# An antibody Fv against an ArsR/SmtB family transcription factor

## The starting interface

The starting design is an antibody Fv modeled against an ArsR/SmtB family transcription factor from Brucella pseudogrignonensis, with its heavy chain over a helix and its light chain along the neighboring strands. All structures and binding effects described here are computed and would need confirmation by experiment.

Target sequence: MILQILRAFCPSNNLNCETDVSLKSLVNDPKSLTEFSDTLQGLANSHRLAIISRLQDREMSVGDLAKDLEISPSSLSRHLAKLKEAGFVTIRSDGKNRIYAANKHAIAYFATRLRVLLNNSTR

Starting design: VH: QVQLQQPGAELVKPGASVKMSCKASGYTFAGQIITWVKQRPGQGLEWIGDILMISGVTNYNEKFKSKATLTVDTSSSTAYMQLRSLTSEDSAVYYCARGRLEKGGTKGPLDYWGQGTSVTVSS VL: DIVLTQSPVSLAVSLGQRATISCRASESAFDDDYSYMYWYQQKPGQAPKLLIYRNSNLYSGIPARFSGSGSRTDFTLTIHPVEADDVATYYCQQHHGNRLTFGGGTKLEIK

Folding the sequences together gives this model.
């Protein structure tokens, strides 16, 4: 399992792809570590963590989320934009409504890499 | 050279369960998603669900939540789908296909497909 | 959920002519930069194979006579010139949140 996590892949067919970097590359490459840190910053807020928690169970409209979390729609929209930029939420249209969901695969992928980084004794 | 190996055919009785494999060979990576697709004879393609190989985290089409269970064995790069309580409506070809988690949390195309497992449900 | 409606359901085209296949999404993907249209070809008895990714990009190994275009809700696959090897069913596909949707398929035959 861990060896497969550390392999990188990017096909030669010009698809945009997210390449997985080995743990050694992540900690020894300032660009990769900066990108990982920027993604982590997307979660570094109590409201954003609460949003992710609510969205793990079901999709929700902006209105329902704002009501559930008891914050203003403008504040919620700002947090959702940061989560979207980090890749942790997805948006779909349902008529006039914007429906947010947790990006389950992206969250799981990030959590796995964070766990490996924090628990790896590279020495 | 990426390949997804599936068993060719399964003959099963109504009410039984079947578990089929999808073994990925060639280059593998942590952002790899295995997607399962149903196709009844003379019909179109229908998405069942998908699974992130490194974590086992799944998304299901709601239509199939009570029918299908997706799992992975990351050490052997093999994904599995179990179909339960089989009826004649489950007689179909079942494909596995490779997707990927891309930068920013988007999902790429299904760039490699297995040859499919033909499931026939008959008494 | 997004429904992808392909038209026509089937078409017959003379060799050397142009085939045009439409895929219409029931609603626009909110984040167009991340919700692209993909196209697949399936020949009888075979698995589907990728033709076009991200609306208009030709996948490696696919002949240049295939092209994709469109945005928002309206997408088109064009085959020009049509060859005998193009007899197949064509599917469009889009991601929609955590979900994946295929069009109903379009069967291409030679006149």
């Amino acid at each position: 399992m861990i060896l497969q996590i550390l392999r990188a892949f990017c096909p030669s067919n010009n698809l945009n792809c997210e390449t997985d970097v080995s743990l050694k590359s992540l900690v020894n490459d300032p660009k990769s570590l900066t990108e990982f840190s920027d993604t982590l910053q997307g979660l570094a807020n109590s409201h954003r963590l609460a949003i992710i928690s609510r969205l793990q169970d079901r999709e929700m409209s902006v209105g329902d989320l704002a009501k559930d979390l008891e914050i203003s729609p403008s504040s919620l929209s700002r947090h959702l934009a940061k989560l979207k930029e980090a890749g942790f939420v997805t948006i779909r249209s349902d008529g006039k409504n914007r429906i947010y969901a947790a990006n389950k695969h992206a969250i799981a992928y990030f959590a796995t890499r964070l766990r490996v980084l924090l628990n790896n004794s590279t020495r | 050279q990426v390949q997804l190996q599936q068993p060719g055919a399964e003959l099963v009785k109504p009410g039984a369960s079947v578990k089929m494999s999808c073994k990925a060979s060639g280059y593998t990576f942590a952002g790899q998603i295995i997607t399962w697709v149903k196709q009844r004879p003379g019909q179109g393609l229908e998405w069942i669900g998908d699974i992130l190989m490194i974590s086992g985290v799944t998304n299901y089409n709601e239509k199939f939540k009570s029918k299908a269970t997706l799992t992975v064995d990351t050490s052997s790069s093999t994904a599995y789908m179990q179909l339960r309580s089989l009826t004649s409506e489950d007689s179909a070809v079942y494909y596995c296909a490779r997707g990927r988690l891309e930068k920013g949390g988007t999902k790429g195309p299904l760039d490699y497909w297995g040859q499919g497992t033909s499931v026939t449900v008959s008494s | 959920d997004i429904v992808l409606t392909q038209s026509p359901v089937s078409l017959a085209v003379s060799l050397g002519q142009r085939a045009t296949i439409s895929c219409r999404a029931s609603e626009s993907a909110f984040d167009d930069d991340y919700s692209y249209m993909y196209w697949y070809q399936q020949k009888p008895g075979q698995a589907p194979k990728l033709l076009i990714y991200r609306n208009s990009n030709l996948y490696s190994g696919i002949p240049a006579r295939f092209s994709g275009s469109g945005s928002r809700t309206d997408f088109t696959l064009t085959i020009h010139p049509v060859e005998a090897d193009d007899v197949a069913t064509y599917y469009c596909q889009q991601h929609h949140g955590n979900r994946l949707t295929f069009g109903g398929g379009t069967k291409l035959e030679i006149k």

Residues are numbered sequentially along each chain, not by an antibody scheme. Target H105 lies at the center of the site, where heavy-chain D50 and N59 hydrogen-bond to it and heavy-chain I33, L52 and L101 pack around it. Both leucines also reach target Y109, one helical turn away. Light-chain F30 rests against target R98, and light-chain R99 forms a salt bridge with target E59.

## The heavy-chain loops and the light-chain rim

Following heavy-chain Y27H, S55R and P109K with light-chain Y34W, the Fv is predicted to bind the target less tightly. Heavy-chain position 27 trades packing on target R7 for a hydrogen bond to target E18, and light-chain W34 settles against target K84 as the pose shifts. However, heavy-chain R55 brings a positive charge close to target R115, and heavy-chain K109 loses the proline's contact with target L15. Either could contribute to the loss, and the changes are dropped.

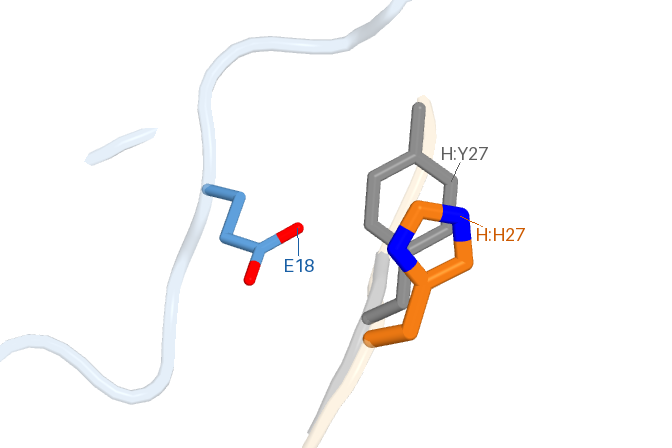
Heavy-chain Y27H is shown near target E18, with the old binder laid onto the new pose, the old side chain gray, the new one orange and the target blue. These views use one predicted model apiece and draw its polar contacts as dashes; the text follows the consensus of the predictions, so the two can differ.

Adding heavy-chain D50G, E102R and D111K and light-chain Y53I to the starting design should make binding weaker. Glycine cannot supply the aspartate's hydrogen bond to target H105, and in the shifted pose heavy-chain N59 loses its bond to that histidine too. Light-chain I53 also gives up the tyrosine's packing on target L15. Stripping the histidine of these polar partners is a plausible cause, although the step does not isolate it.

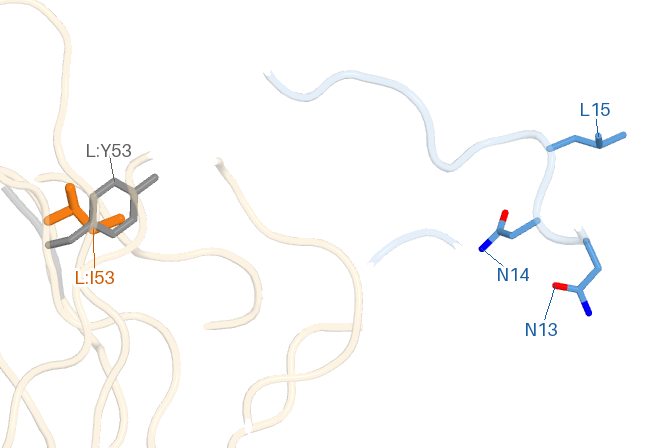
Light-chain Y53I is shown beside target N13, N14 and L15.

Introducing light-chain D33W alone keeps the predicted affinity about where it was. The aspartate has no lasting contact, whereas the tryptophan lies against target I91 and hydrogen-bonds to its backbone. These added contacts bring no clear benefit, so the starting design remains the best design so far.

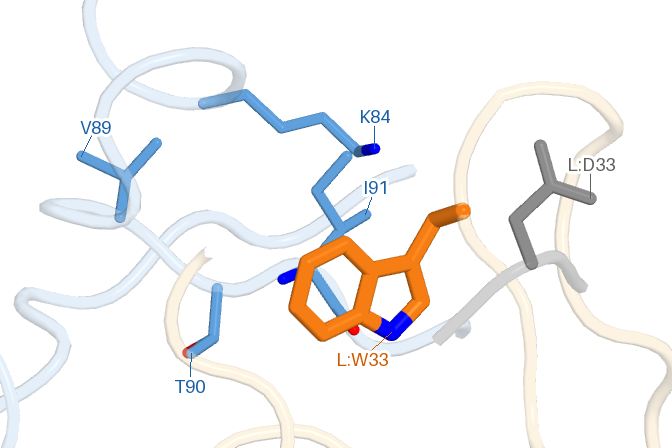
Light-chain D33W is shown with target K84, V89, T90 and I91, with the old binder laid onto the new pose.

When heavy-chain I33V and L101Y are modeled, the complex is destabilized. The valine still touches target H105, but the tyrosine keeps only the leucine's contacts with target A106 and Y109. The backbone of heavy-chain T58 also loses a hydrogen bond to target K104. A large, flat ring may fit beside the histidine less well than a branched side chain, though the smaller valine could share the blame.

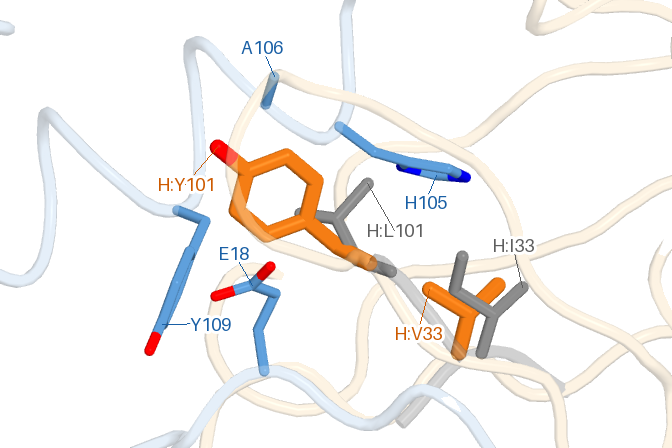
Heavy-chain L101Y and I33V are shown with target E18, H105, A106 and Y109.

The computed verdict on heavy-chain V57H and E102Y with light-chain F30W and Y53W is essentially unchanged binding. Heavy-chain Y102 gains packing on target C10, S12 and L15, while light-chain W30 and W53 preserve the contacts with target R98 and L15, respectively. Meanwhile, heavy-chain H57 loses the valine's contact with target K104, and the shifted pose rearranges hydrogen bonds elsewhere. Gains and losses may cancel, and none of the changes is kept.

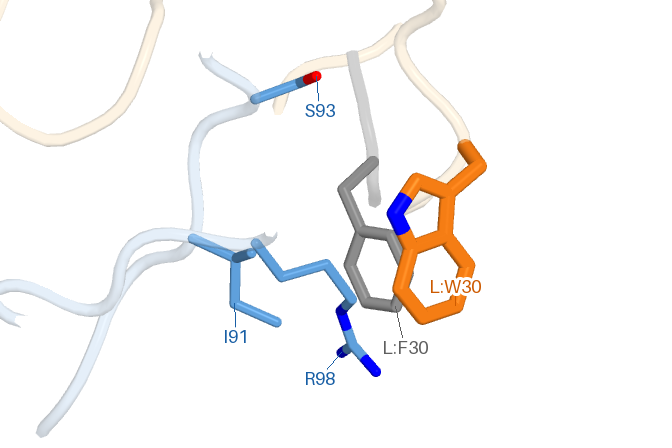
Light-chain F30W is shown beside target I91, S93 and R98.

Following heavy-chain Y27W and light-chain Y53N, the Fv is expected to bind about as tightly as the best design so far, which stays in place. The pose shifts, and neither replacement holds a steady contact. The original tyrosines pack on target R7 and L15, so those interactions appear dispensable.

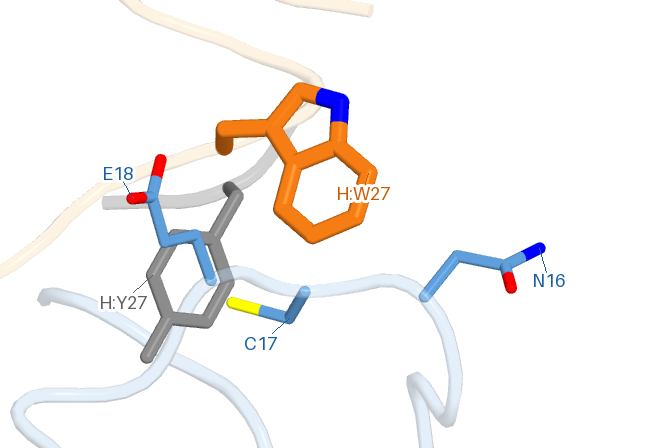
Heavy-chain Y27W is shown near target N16, C17 and E18, with the old binder laid onto the new pose.

## Around target K104 and H105

Adding heavy-chain L101F alone should make binding weaker. Phenylalanine touches target H105, A106 and Y109 just as leucine does, so its own contacts do not explain the result. The bond from heavy-chain T58 to target K104 is lost, but it also disappears in an earlier neutral step. Together with the tyrosine variant, this suggests that the site prefers leucine's shape to an aromatic ring.

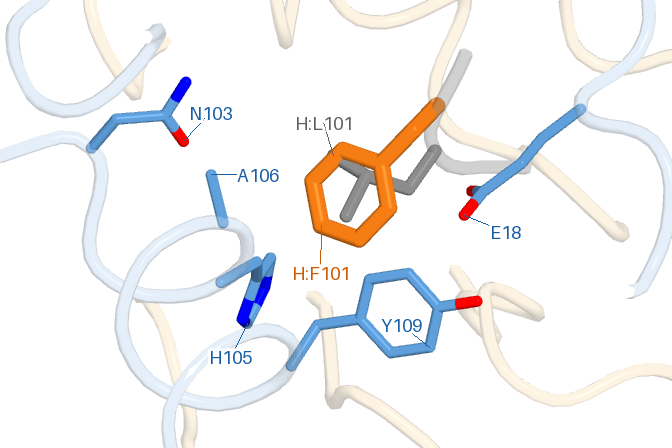
Heavy-chain L101F is shown among target N103, H105, A106 and Y109.

Introducing heavy-chain V57S raises the predicted affinity. Valine only packs against target K104 and A108. Serine hydrogen-bonds to the backbone of target K104, packs against target H105, and bonds to that histidine through both its side chain and its backbone. A small hydroxyl-bearing residue seems well suited to the polar groups at this end of the helix. The change is carried forward into the best design so far.

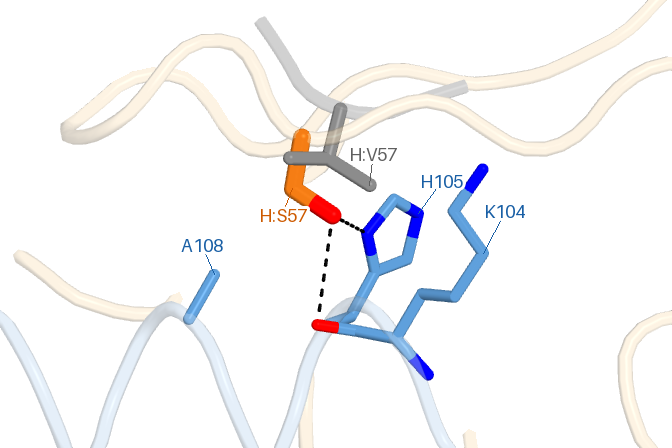
Heavy-chain V57S is shown with target K104, H105 and A108.

When light-chain Y59V and N98R are modeled on this new background, the complex is destabilized. The pose shifts and the valine picks up target L15. The arginine packs on target A101, but it forfeits the asparagine's hydrogen bond to the backbone of target A102 and sits close to the positive target K104. Exchanging a hydrogen bond for charge repulsion may account for the loss.

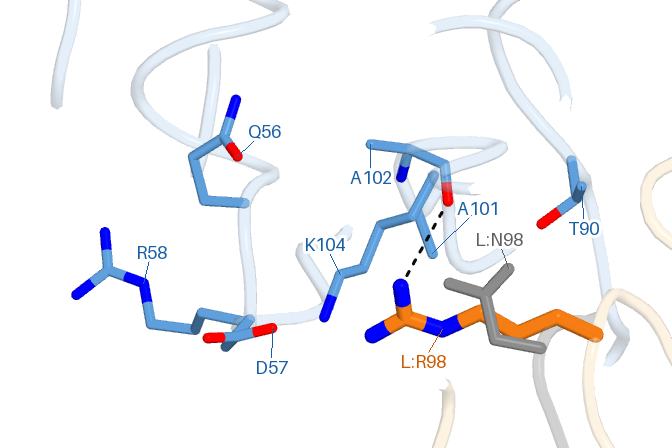
Light-chain N98R is shown with nearby target residues, including A101, A102 and K104.

The predicted verdict on heavy-chain N59W, R100V and L101T with light-chain F30E is reduced binding. In the heavy chain, W59 replaces a hydrogen bond to target H105 with packing, V100 loses a salt bridge to target D20, and T101 leaves target H105 and A106 while engaging target E18. Light-chain E30 retains almost none of the phenylalanine's packing on target I91, S93 and R98. The pose moves as well, so no single cause can be assigned.

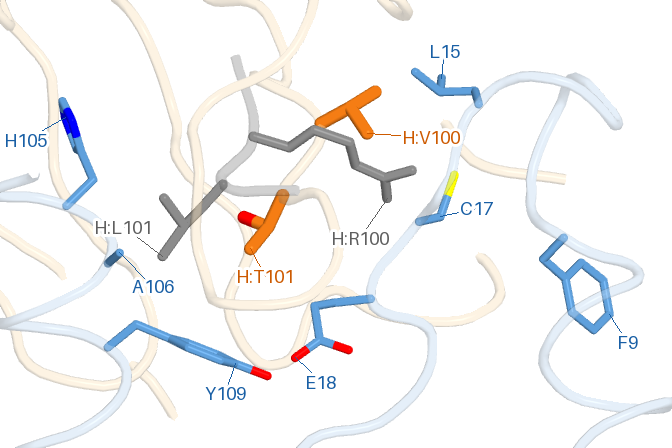
Heavy-chain L101T and R100V are shown with target L15, C17, E18, H105, A106 and Y109.

## CDR-H1 and the light-chain loops

Following heavy-chain Y27R and G31N with light-chain D33W and H96E, the Fv is predicted to bind more tightly. None of these positions has a firm contact in the best design so far. In the shifted pose, heavy-chain R27 forms a salt bridge with target E18, and heavy-chain N31 packs against target Y109. Light-chain W33 meets target K84, while light-chain E96 lies against target R92 and hydrogen-bonds to the backbone of target S93.

The gain plausibly comes from extending the interface with complementary charge and packing. Credit belongs to the group, especially as light-chain D33W alone is neutral in the starting design. All four changes are kept.

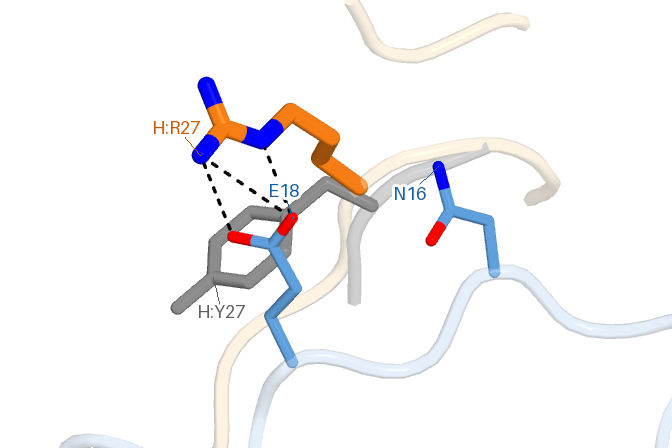
Heavy-chain Y27R is shown near target N16 and E18, with the old binder laid onto the new pose.

Adding light-chain F30P should make little difference to binding. Proline keeps the contact with target R98 and exchanges target S93 for I91, while light-chain D32 gains a salt bridge to target K84. An aromatic ring appears unnecessary here, but the change is not adopted.

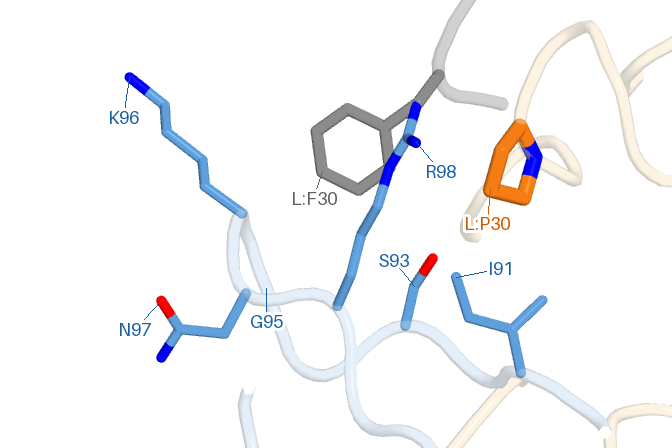
Light-chain F30P is shown with nearby target residues, including I91, S93 and R98.

## CDR-H2 beside target A108

Introducing heavy-chain S55A and G99S raises the computed affinity. The original serine at position 55 only grazes target A108, whereas alanine packs against it. Heavy-chain position 99 makes no lasting contact before or after. A methyl group plausibly suits this small nonpolar patch, although an indirect effect of the new serine on CDR-H3 cannot be excluded. Both changes are carried forward.

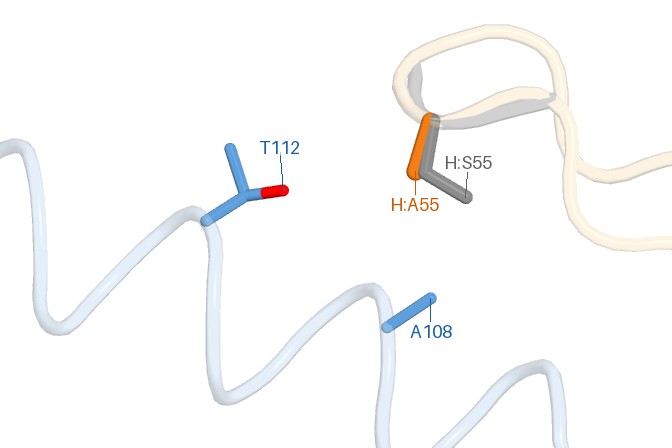
Heavy-chain S55A is shown beside target A108 and T112, with the old binder laid onto the new pose.

When heavy-chain L52N and light-chain S60H are modeled, the complex is destabilized. Leucine spans target H105, A108 and Y109, but asparagine merely brushes the histidine. Heavy-chain S57 also loses its backbone bond to target H105, and heavy-chain L101 loses target A106. Light-chain position 60 has no steady contact in either form, so lost hydrophobic packing at the helix is the likelier cause. Neither change is kept.

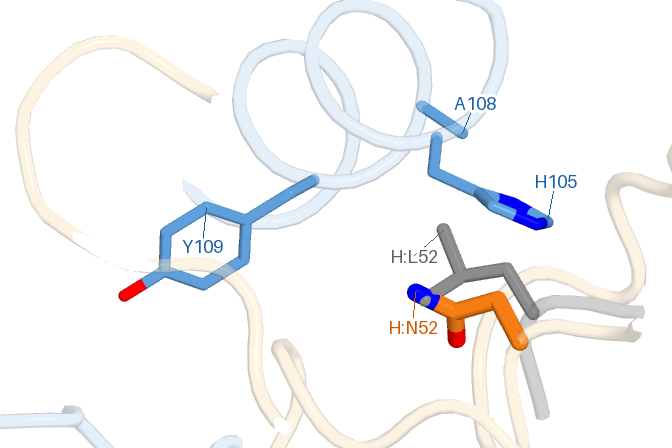
Heavy-chain L52N is shown with target H105, A108 and Y109.

## The interface as a whole

The best design overall carries heavy-chain Y27R, G31N, S55A, V57S and G99S with light-chain D33W and H96E. It is predicted to bind far more tightly than the starting design, and its interface is modeled with confidence. The salt bridge from heavy-chain R27 to target E18 is not among its final contacts, so that residue's role is uncertain.

Final design: VH: QVQLQQPGAELVKPGASVKMSCKASGRTFANQIITWVKQRPGQGLEWIGDILMIAGSTNYNEKFKSKATLTVDTSSSTAYMQLRSLTSEDSAVYYCARSRLEKGGTKGPLDYWGQGTSVTVSS VL: DIVLTQSPVSLAVSLGQRATISCRASESAFDDWYSYMYWYQQKPGQAPKLLIYRNSNLYSGIPARFSGSGSRTDFTLTIHPVEADDVATYYCQQHEGNRLTFGGGTKLEIK

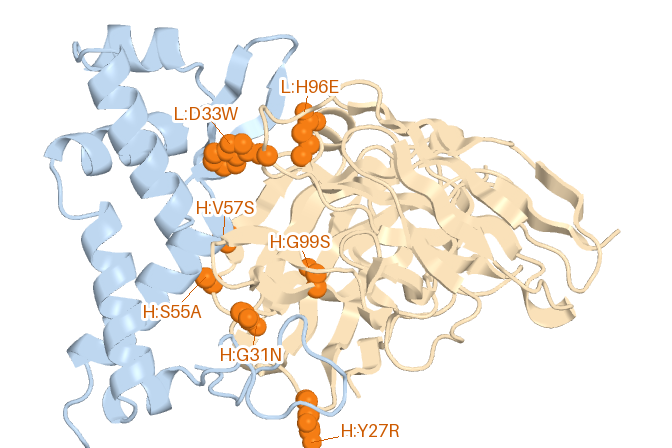
The whole final complex is shown with the target pale blue, the binder pale orange and the side chains that differ from the start as orange spheres.

The predictions favor a binder that surrounds target H105 with both hydrogen bonds and aliphatic packing. On the heavy chain, that means short polar side chains at D50, S57 and N59, branched hydrophobic ones at I33, L52 and L101, and probably a small nonpolar residue at position 55. On the light chain, the favored design sets W33 against target K84 and I91, E96 beside target R92, N98 at the backbone of target A102, and R99 opposite target E59.

The predictions argue against an aromatic ring at heavy-chain position 101. With less certainty, because the changes come in groups, they also disfavor a polar residue at heavy-chain position 52, removal of the histidine's hydrogen-bond partners, and positive charges near target K104 or R115. Extra aromatic contact at the rim is not enough by itself to improve predicted binding.